# Reading a minibinder interface on the UPF0102 protein Pan44_44220

The surface our binder covers has a hydrophobic helix near the target's N-terminus and, beside it, an arginine-rich strand flanked by another helix. The target is the bacterial UPF0102 protein Pan44_44220, and the binder is a 90-residue minibinder. Every structure and every effect on binding here comes from computation, with no experiment behind it.

Target sequence: MNPRGWLTRLLGDEGERIAARHLKSKGYRILARQARSRLGEIDLIARDRDVIVFVEVKSRRDQREGSPAEAVDRRKQRKLTQLALGWLKTRRLLGHPARFDVIAIRWDADGKPDIKHEQSAFDAADLGQMY

Starting binder: SLPEDEFRGFYVSPYPGQTEEELRQERKENFKEFLREMRRDTGMSREEVAALVAEALRKRFAEEGDEMGVLTLEDFERILELFAAGRLDQ

This is the structural model for those sequences.
């Protein structure tokens, strides 16, 4: 991995940093960033009062398409559900209040980030259900 | 399947009952291991790694304020100084 890739692992990309600042500004506590396991990666994990919040960050600088898709397709929902359950299990928090949020970020013409934060963007997927 | 997998993020969340000081120490050890891995993977000298990482952290703290989790810029810079001097592993 080149040095730039190592710095990205350390610092997170710009979108993830913007999302983390947004969450902190709303009173959330950041519990993890770039939480990796063999099953995949969760962008951000936070606490909103008593609720554990699993956050998917979507960002685009390329304006070729419209706004970043705020929706998470069902395959990704299943993957994120699986990752979240694993995270909760290792911390003995299965059954604790939790939700999935999406933070969509795009940059306006002045280069200023425009943030759309969708709380409870989807429910935990039924891991036995086919799409 | 790895339901008991350790999550290897650099901002490891507190476990129930973990003190702030225990969390700070855990995050310091994770950063030390990050530096060792980066040096091994890139082949850069300790001084080159320390300089590159220090510059990136200073920019990040300037953009986001004093807090990137529980570690301060001073915490990171102390570790980088020891790393550059070859004293991190001792």
């Amino acid at each position: 991995m080149n040095p730039r890739g190592w710095l990205t692992r350390l610092l997170g990309d710009e979108g993830e940093r913007i999302a983390a600042r947004h969450l902190k500004s709303k009173g959330y506590r950041i519990l993890a960033r770039q939480a990796r396991s063999r099953l995949g990666e969760i962008d951000l994990i936070a606490r909103d009062r008593d609720v554990i919040v699993f956050v998917e960050v979507k960002s685009r600088r390329d304006q070729r398409e419209g706004s970043p898709a705020e929706a998470v397709d069902r395959r990704k929902q299943r993957k994120l559900t699986q990752l979240a359950l694993g995270w909760l299990k290792t911390r003995r928090l299965l059954g604790h209040p939790a939700r999935f949020d999406v933070i969509a970020i795009r940059w306006d013409a002045d280069g200023k980030p425009d943030i759309k934060h969708e709380q409870s963007a989807f429910d935990a997927a039924d891991l036995g259900q086919m799409y | 399947s790895l339901p008991e997998d350790e999550f290897r993020g650099f901002y490891v969340s507190p476990y129930p009952g973990q003190t702030e000081e225990e969390l700070r120490q855990e995050r310091k050890e994770n950063f030390k291991e990050f530096l060792r891995e980066m040096r091994r993977d890139t082949g850069m000298s300790r001084e080159e790694v320390a300089a590159l990482v220090a510059e990136a952290l200073r920019k990040r703290f300037a953009e986001e304020g004093d807090e990137m989790g529980v570690l301060t810029l001073e915490d990171f810079e102390r570790i980088l100084e020891l790393f550059a001097a070859g004293r991190l592993d001792q």

At the outset, the binder's N-terminal loop runs along the target's L31 to S37, while its first two helices cover the target's P3, W6, L7, L10 and L11. Each trial makes substitutions in the binder and is compared with the running best, initially the starting design.

## Trial 1: S13E and E37Q

Is the S13E, E37Q variant worth pursuing for binding?

Prediction: Not for binding, which is about unchanged. The starting design stays.

In the loop, binder S13 contacts target L31, including a backbone hydrogen bond, and hydrogen-bonds to target R91. Glutamate only grazes R91. In helix 1, Q37 rests against target W6 as E37 does. Why the lost bonds cost so little is unclear.

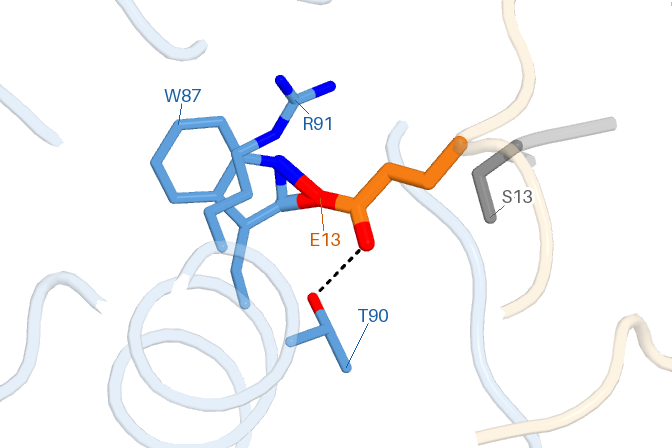
S13E near target W87, T90 and R91, with the old binder overlaid on the new pose; close-ups show the old side chain gray, the new one orange and target residues blue. Dashes in these pictures mark polar contacts in a single prediction; the text goes by what most predictions agree on, which may be fewer bonds.

## Trial 2: F10N and Q25R

Do F10N and Q25R strengthen binding to the target?

Prediction: Yes, greatly. Both are carried into a new running best.

Binder F10, in the loop, leans on target L10. Asparagine instead hydrogen-bonds to the backbone of target R9 and L10, and its main chain pairs with target R33. Binder Y11 gains a hydrogen bond to target R91, and binder D5 a salt bridge to target R38. Position 25, in helix 1, has no lasting contact either way. A better-seated loop may explain the gain, but neither substitution is tested alone.

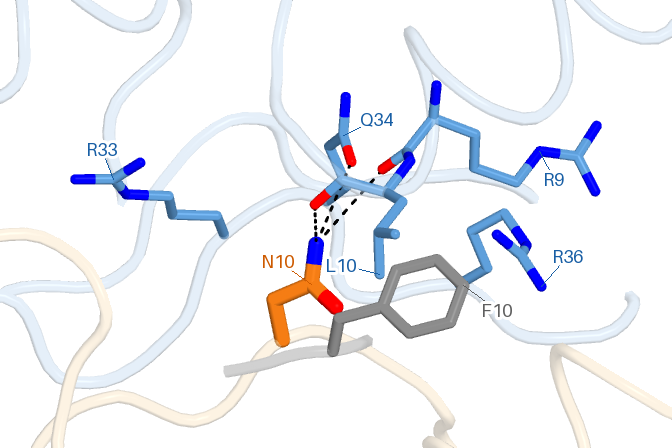
F10N with target R9, L10, R33, Q34 and R36.

## Trial 3: R8M and Y11N

What do R8M and Y11N do to recognition of the target?

Prediction: Recognition suffers badly, and both are dropped.

Binder R8 pairs its backbone with target R36, whereas methionine lies against target L10 in a shifted pose. Binder Y11 contacts target A32 and R91 and hydrogen-bonds to the latter; the shorter asparagine merely brushes the target. Both positions plausibly help hold the loop along the strand.

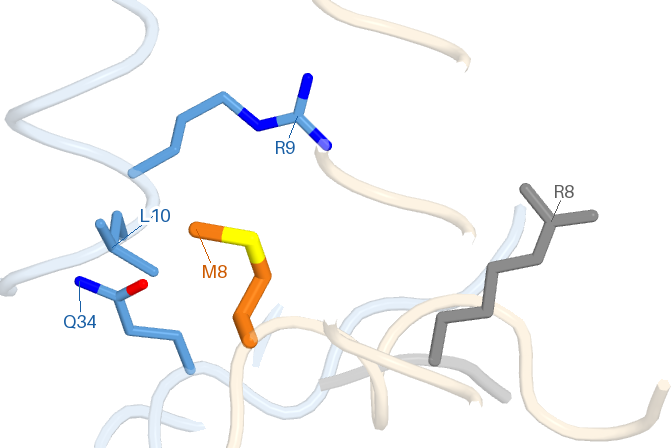
R8M with target R9, L10 and Q34, the old binder overlaid on the new pose.

## Trial 4: E37W and D66Y

Can we order E37W with D66Y without worrying about losing binding?

Prediction: No, binding likely drops sharply. The running best stands.

Binder E37 now touches target W6 and forms a salt bridge with target R36. Tryptophan contacts target W6 and R9 but cannot pair with a charge. Loop residue D66 of the binder grazes target K24, and tyrosine finds no stable partner. Glutamine is tolerated at 37 in trial 1, so bulk may matter more than charge, or D66Y may be responsible.

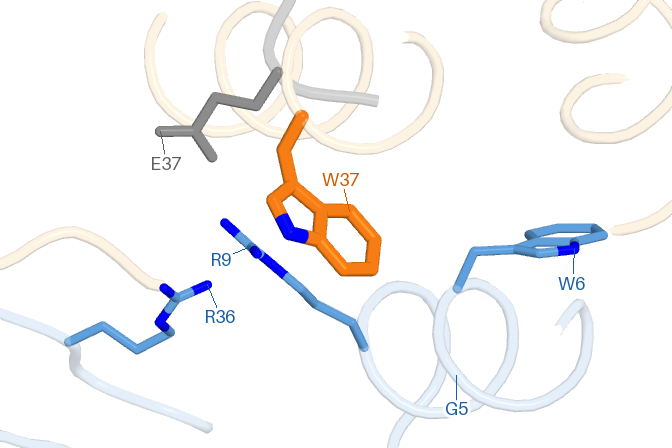
E37W with target G5, W6, R9 and R36.

## Trial 5: G9E and L57I

How do G9E and L57I alter the interaction with the target?

Prediction: It is greatly diminished, and neither is kept.

Binder G9 skims target R33 to A35. Glutamate settles against A35 and forms a salt bridge with target R91, but the binder loses its bonds from Y11 to R91, N10 to the L10 backbone and D5 to R38. In helix 2, either residue at 57 touches target L10. The loop may need glycine's small size or flexibility more than a new ion pair.

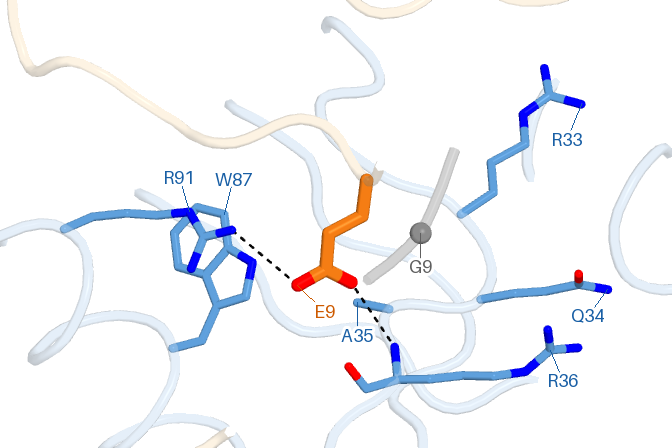
G9E with target R33 to R36, W87 and R91.

## Trial 6: E4P and V12L

Among a panel of designs, would the one with E4P and V12L stick better to the target?

Prediction: Yes, binding improves. This becomes the running best.

Binder V12 touches target I30 and pairs its backbone with target L31. Leucine keeps both and also reaches target R33, whose long side chain offers a partly nonpolar surface. Binder E4 has no lasting contact, while proline brushes target S37 and R38 and may stiffen the loop. The gain comes despite losing the salt bridge from binder D5 to target R38.

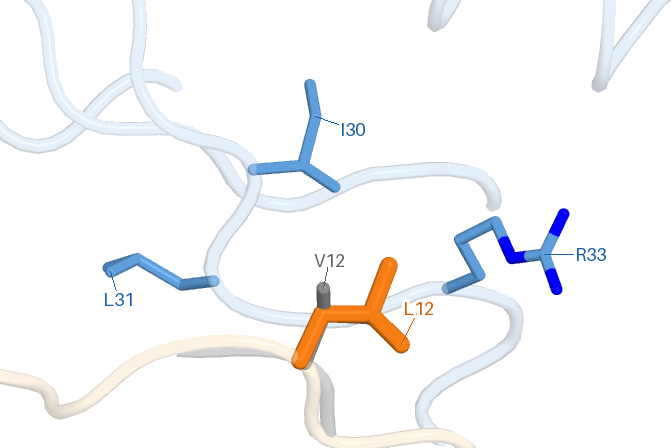
V12L with target I30, L31 and R33.

## Trial 7: N10F and F34M

Is the N10F, F34M variant worth pursuing?

Prediction: No, it binds worse, so we keep the running best.

Phenylalanine at binder position 10 gives up asparagine's hydrogen bond to the target L10 backbone. It lies against target R9, L10 and R33 and retains the main-chain pairing with R33. In helix 1, M34 touches target W6 and L10 as F34 does, though a flexible chain may cover them less well than a ring. This trial cannot separate the two effects.

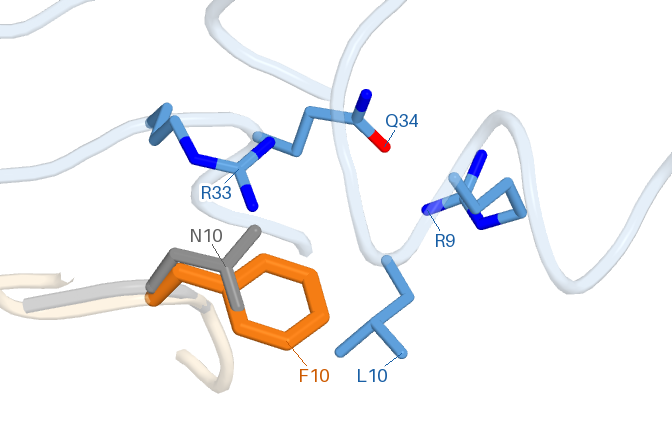
N10F with target R9, L10, R33 and Q34.

## Trial 8: L12V and E67Y

Do L12V and E67Y strengthen binding?

Prediction: No, binding gets weaker. Neither is carried forward.

Binder V12 keeps the same partners as leucine here, though with less nonpolar surface. In a later loop, binder E67 forms a salt bridge with target K24. Tyrosine trades it for contacts with target L11, R17 and R33 and hydrogen bonds to L11, E16 and R33. A richer set of contacts does not guarantee a better prediction.

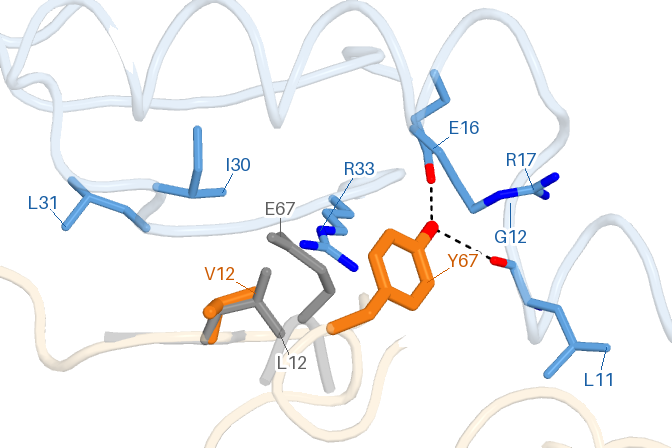
E67Y and L12V with target L11, E16, R17, I30, L31 and R33.

## Trial 9: T42I and M44Y

How do T42I and M44Y affect recognition?

Prediction: It looks essentially the same, and the running best stays.

Binder T42 in helix 1 and M44 in the following loop both touch target P3, as do isoleucine and tyrosine. Binder L52 loses contact with target L7. This edge seems to accept larger side chains without rewarding them.

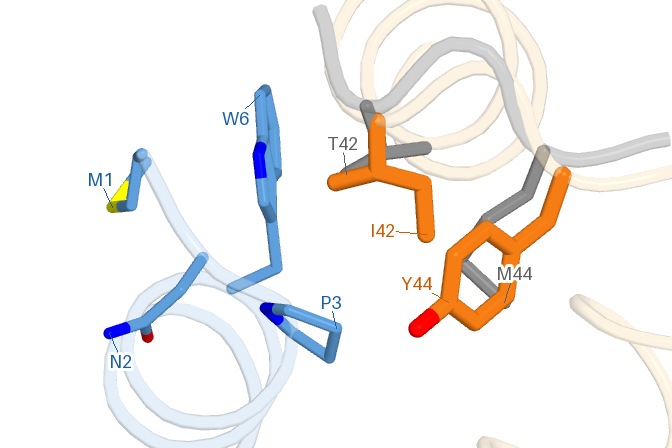
T42I and M44Y with target M1, N2, P3 and W6.

## Trial 10: D41E and E64G

Can we order D41E with E64G and expect to keep binding?

Prediction: Yes, binding should hold steady, though the running best is not replaced.

In helix 1, binder D41 hydrogen-bonds to target W6 and the M1 backbone; glutamate only rests on W6. In helix 2, glycine removes binder E64's salt bridges to target R17 and R21. Binder E63 and E67 then pair with R17, which may compensate.

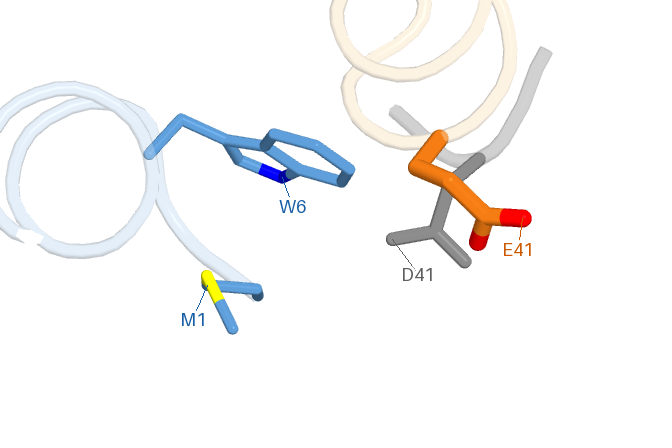
D41E with target M1 and W6.

## Trial 11: L12E and E67H

How do L12E and E67H change the interaction?

Prediction: It is much diminished. Both are discarded.

Glutamate at binder position 12 loses leucine's contacts with target I30 and R33 and its backbone pairing with L31. Histidine at 67 only grazes target K24 and R33, without the former salt bridge to K24. A charge probably suits the nonpolar site at I30 poorly, even with an arginine nearby.

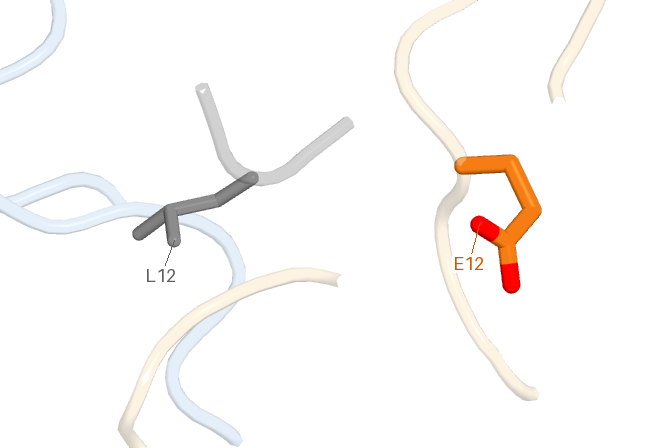
L12E, with the old binder overlaid on the new pose and no target residue near enough to draw.

## Trial 12: E6F and E26M

Would E6F and E26M make the binder stick better?

Prediction: No, they make binding worse and are left behind.

Loop residue E6 of the binder brushes target R36 and S37, and phenylalanine settles on S37. In helix 1, binder E26 forms a salt bridge with target R91, while methionine has no stable contact. Removing two acids probably makes a poorer match for this basic surface.

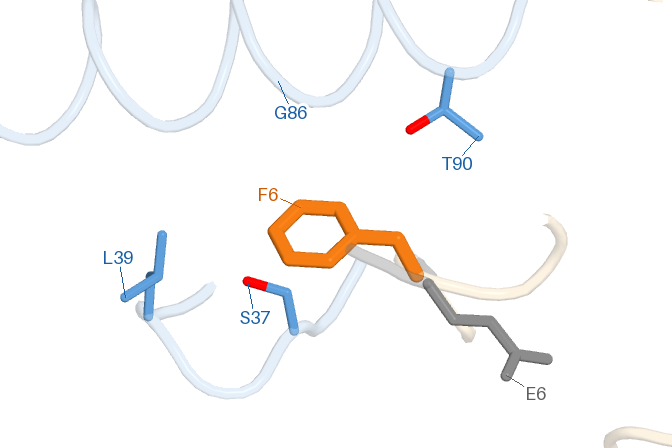
E6F with target S37, L39, G86 and T90.

## Trial 13: M38F and R60K

Is the M38F, R60K variant worth pursuing?

Prediction: Not for binding, which stays about the same. The running best remains.

In helix 1, F38 keeps methionine's contacts with target P3 and W6 and adds L7. In helix 2, K60 still touches target L11 but loses arginine's hydrogen bond to that backbone and its contact with target R17. The positive charge stays near target R17 and R33. Both changes may be minor, or they may cancel.

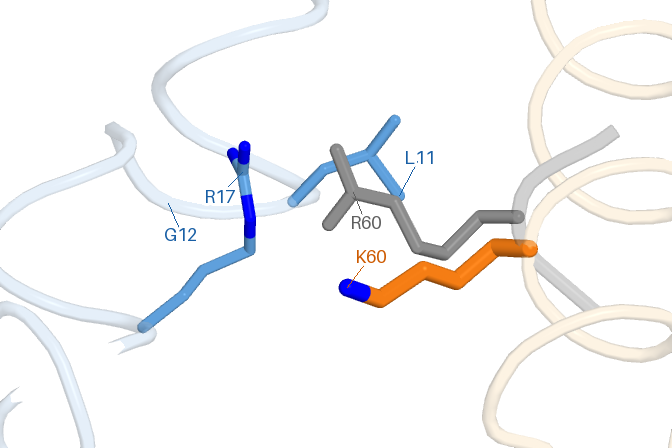
R60K with target L11, G12 and R17.

## Trial 14: F31M and E64W

Do F31M and E64W strengthen binding?

Prediction: No, binding weakens, and we keep neither.

In helix 1, binder M31 touches target L10 as F31 does. W64 lies against target R21, replacing glutamate's salt bridges to R17 and R21. Since trial 10 tolerates losing those bridges, tryptophan's bulk or the missing ring at 31 is the likelier cause.

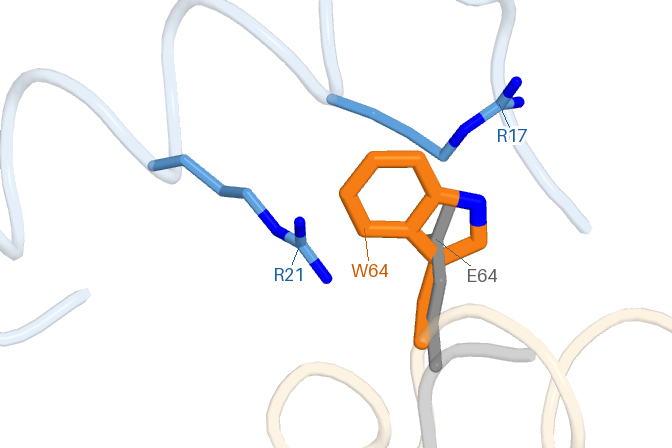
E64W with target R17 and R21.

## Trial 15: Y15W and P16D

What happens to recognition with Y15W and P16D?

Prediction: It suffers. The running best is unchanged.

In the loop, binder Y15 lies against target W87, R91 and L93, and binder P16 against target R47, I52, L93 and H96. In the shifted pose, tryptophan takes over much of proline's site and aspartate has no lasting contact. Binder F7 also leaves target A35 to S37. The original pair probably fits this largely nonpolar patch better.

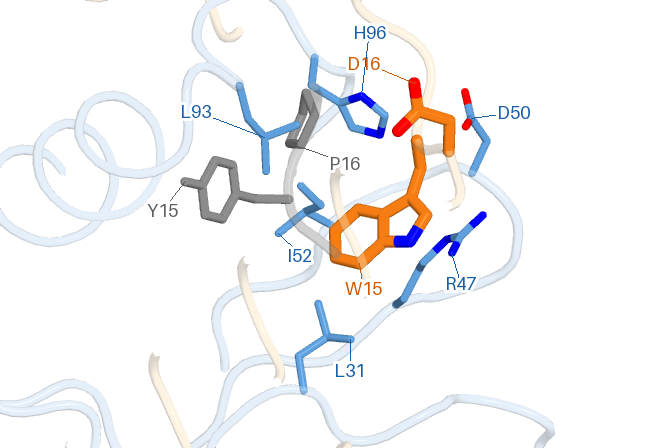
Y15W and P16D with target L31, R47, I52, L93 and H96, the old binder overlaid on the new pose.

## Trial 16: L12V and R60H

Can we order L12V with R60H without risking binding?

Prediction: No, binding likely falls a long way. Both are dropped.

The binder adopts a different pose, in which V12 has none of leucine's contacts with the target strand. H60 touches target L11 but lacks arginine's hydrogen bond to its backbone. Valine holds the strand in earlier designs, and lysine is tolerated at 60, so the shorter histidine or the combination may be at fault.

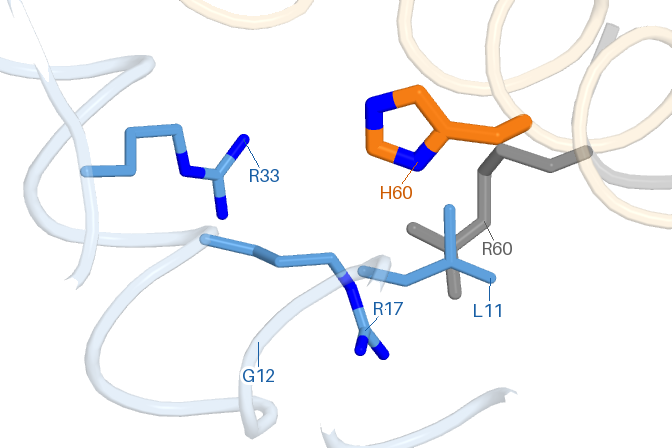
R60H with target L11, G12, R17 and R33.

## Trial 17: N10F and R27A

How do N10F and R27A alter the interaction?

Prediction: It is enhanced, giving a new running best.

Binder F10 again gives up asparagine's side-chain hydrogen bond and keeps the backbone pairing with target R33, now contacting target R9, L10, R33 and Q34. In helix 1, binder R27 grazes target L10, while alanine has no stable contact. Removing that arginine may make room or ease repulsion from the basic target. N10F also appears in trial 7, with the opposite outcome, so the accompanying substitution evidently matters.

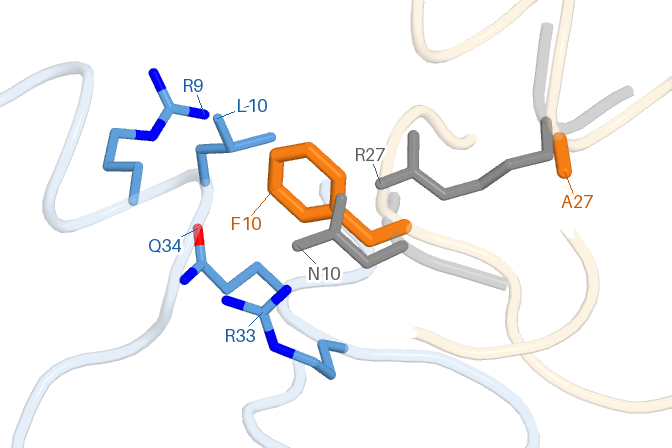
N10F and R27A with target R9, L10, R33 and Q34.

## What the target asks of a binder

The overall best is the design from trial 17, predicted with a confident interface to bind far better than the start. It carries E4P, V12L, Q25R and R27A, with position 10 back to phenylalanine.

Final binder: SLPPDEFRGFYLSPYPGQTEEELRREAKENFKEFLREMRRDTGMSREEVAALVAEALRKRFAEEGDEMGVLTLEDFERILELFAAGRLDQ

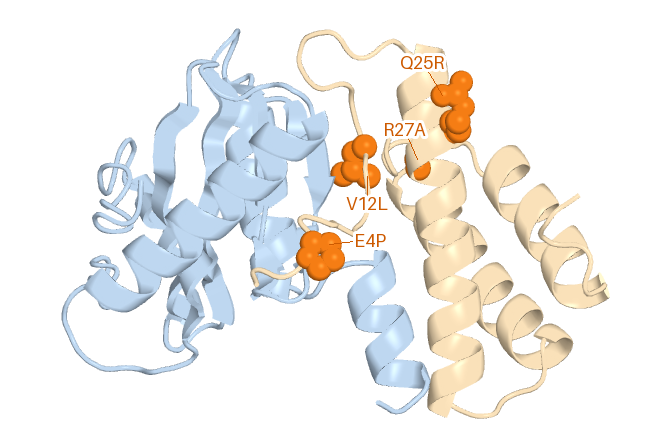
The final complex, target pale blue and binder pale orange, with side chains that differ from the start as orange spheres.

The predictions favor a binder loop that pairs its backbone with the target strand at L31, R33 and R36. Along that loop, they favor keeping F7 against target G86 and W87, glycine at 9, tyrosine at 11 to reach target R91, leucine at 12 on target I30, and Y15 and P16 around target L93. Position 10 can be asparagine or phenylalanine, depending on the rest of the binder.

On the target's N-terminal helix, the favored designs keep nonpolar cover from binder F31, F34, M38, L52, A56 and L57, with a long side chain at 60 against target L11. Binder acids at 26, 37 and 67 complement the target's basic residues, while positions 41, 42 and 44 appear forgiving.

Because the substitutions come in pairs, the cautions are inferences. The predictions argue against acids at binder positions 9, 12 and 16, tryptophan at 37 or 64, methionine in place of the rings at 31 and 34, and changes that pull the loop off the target strand.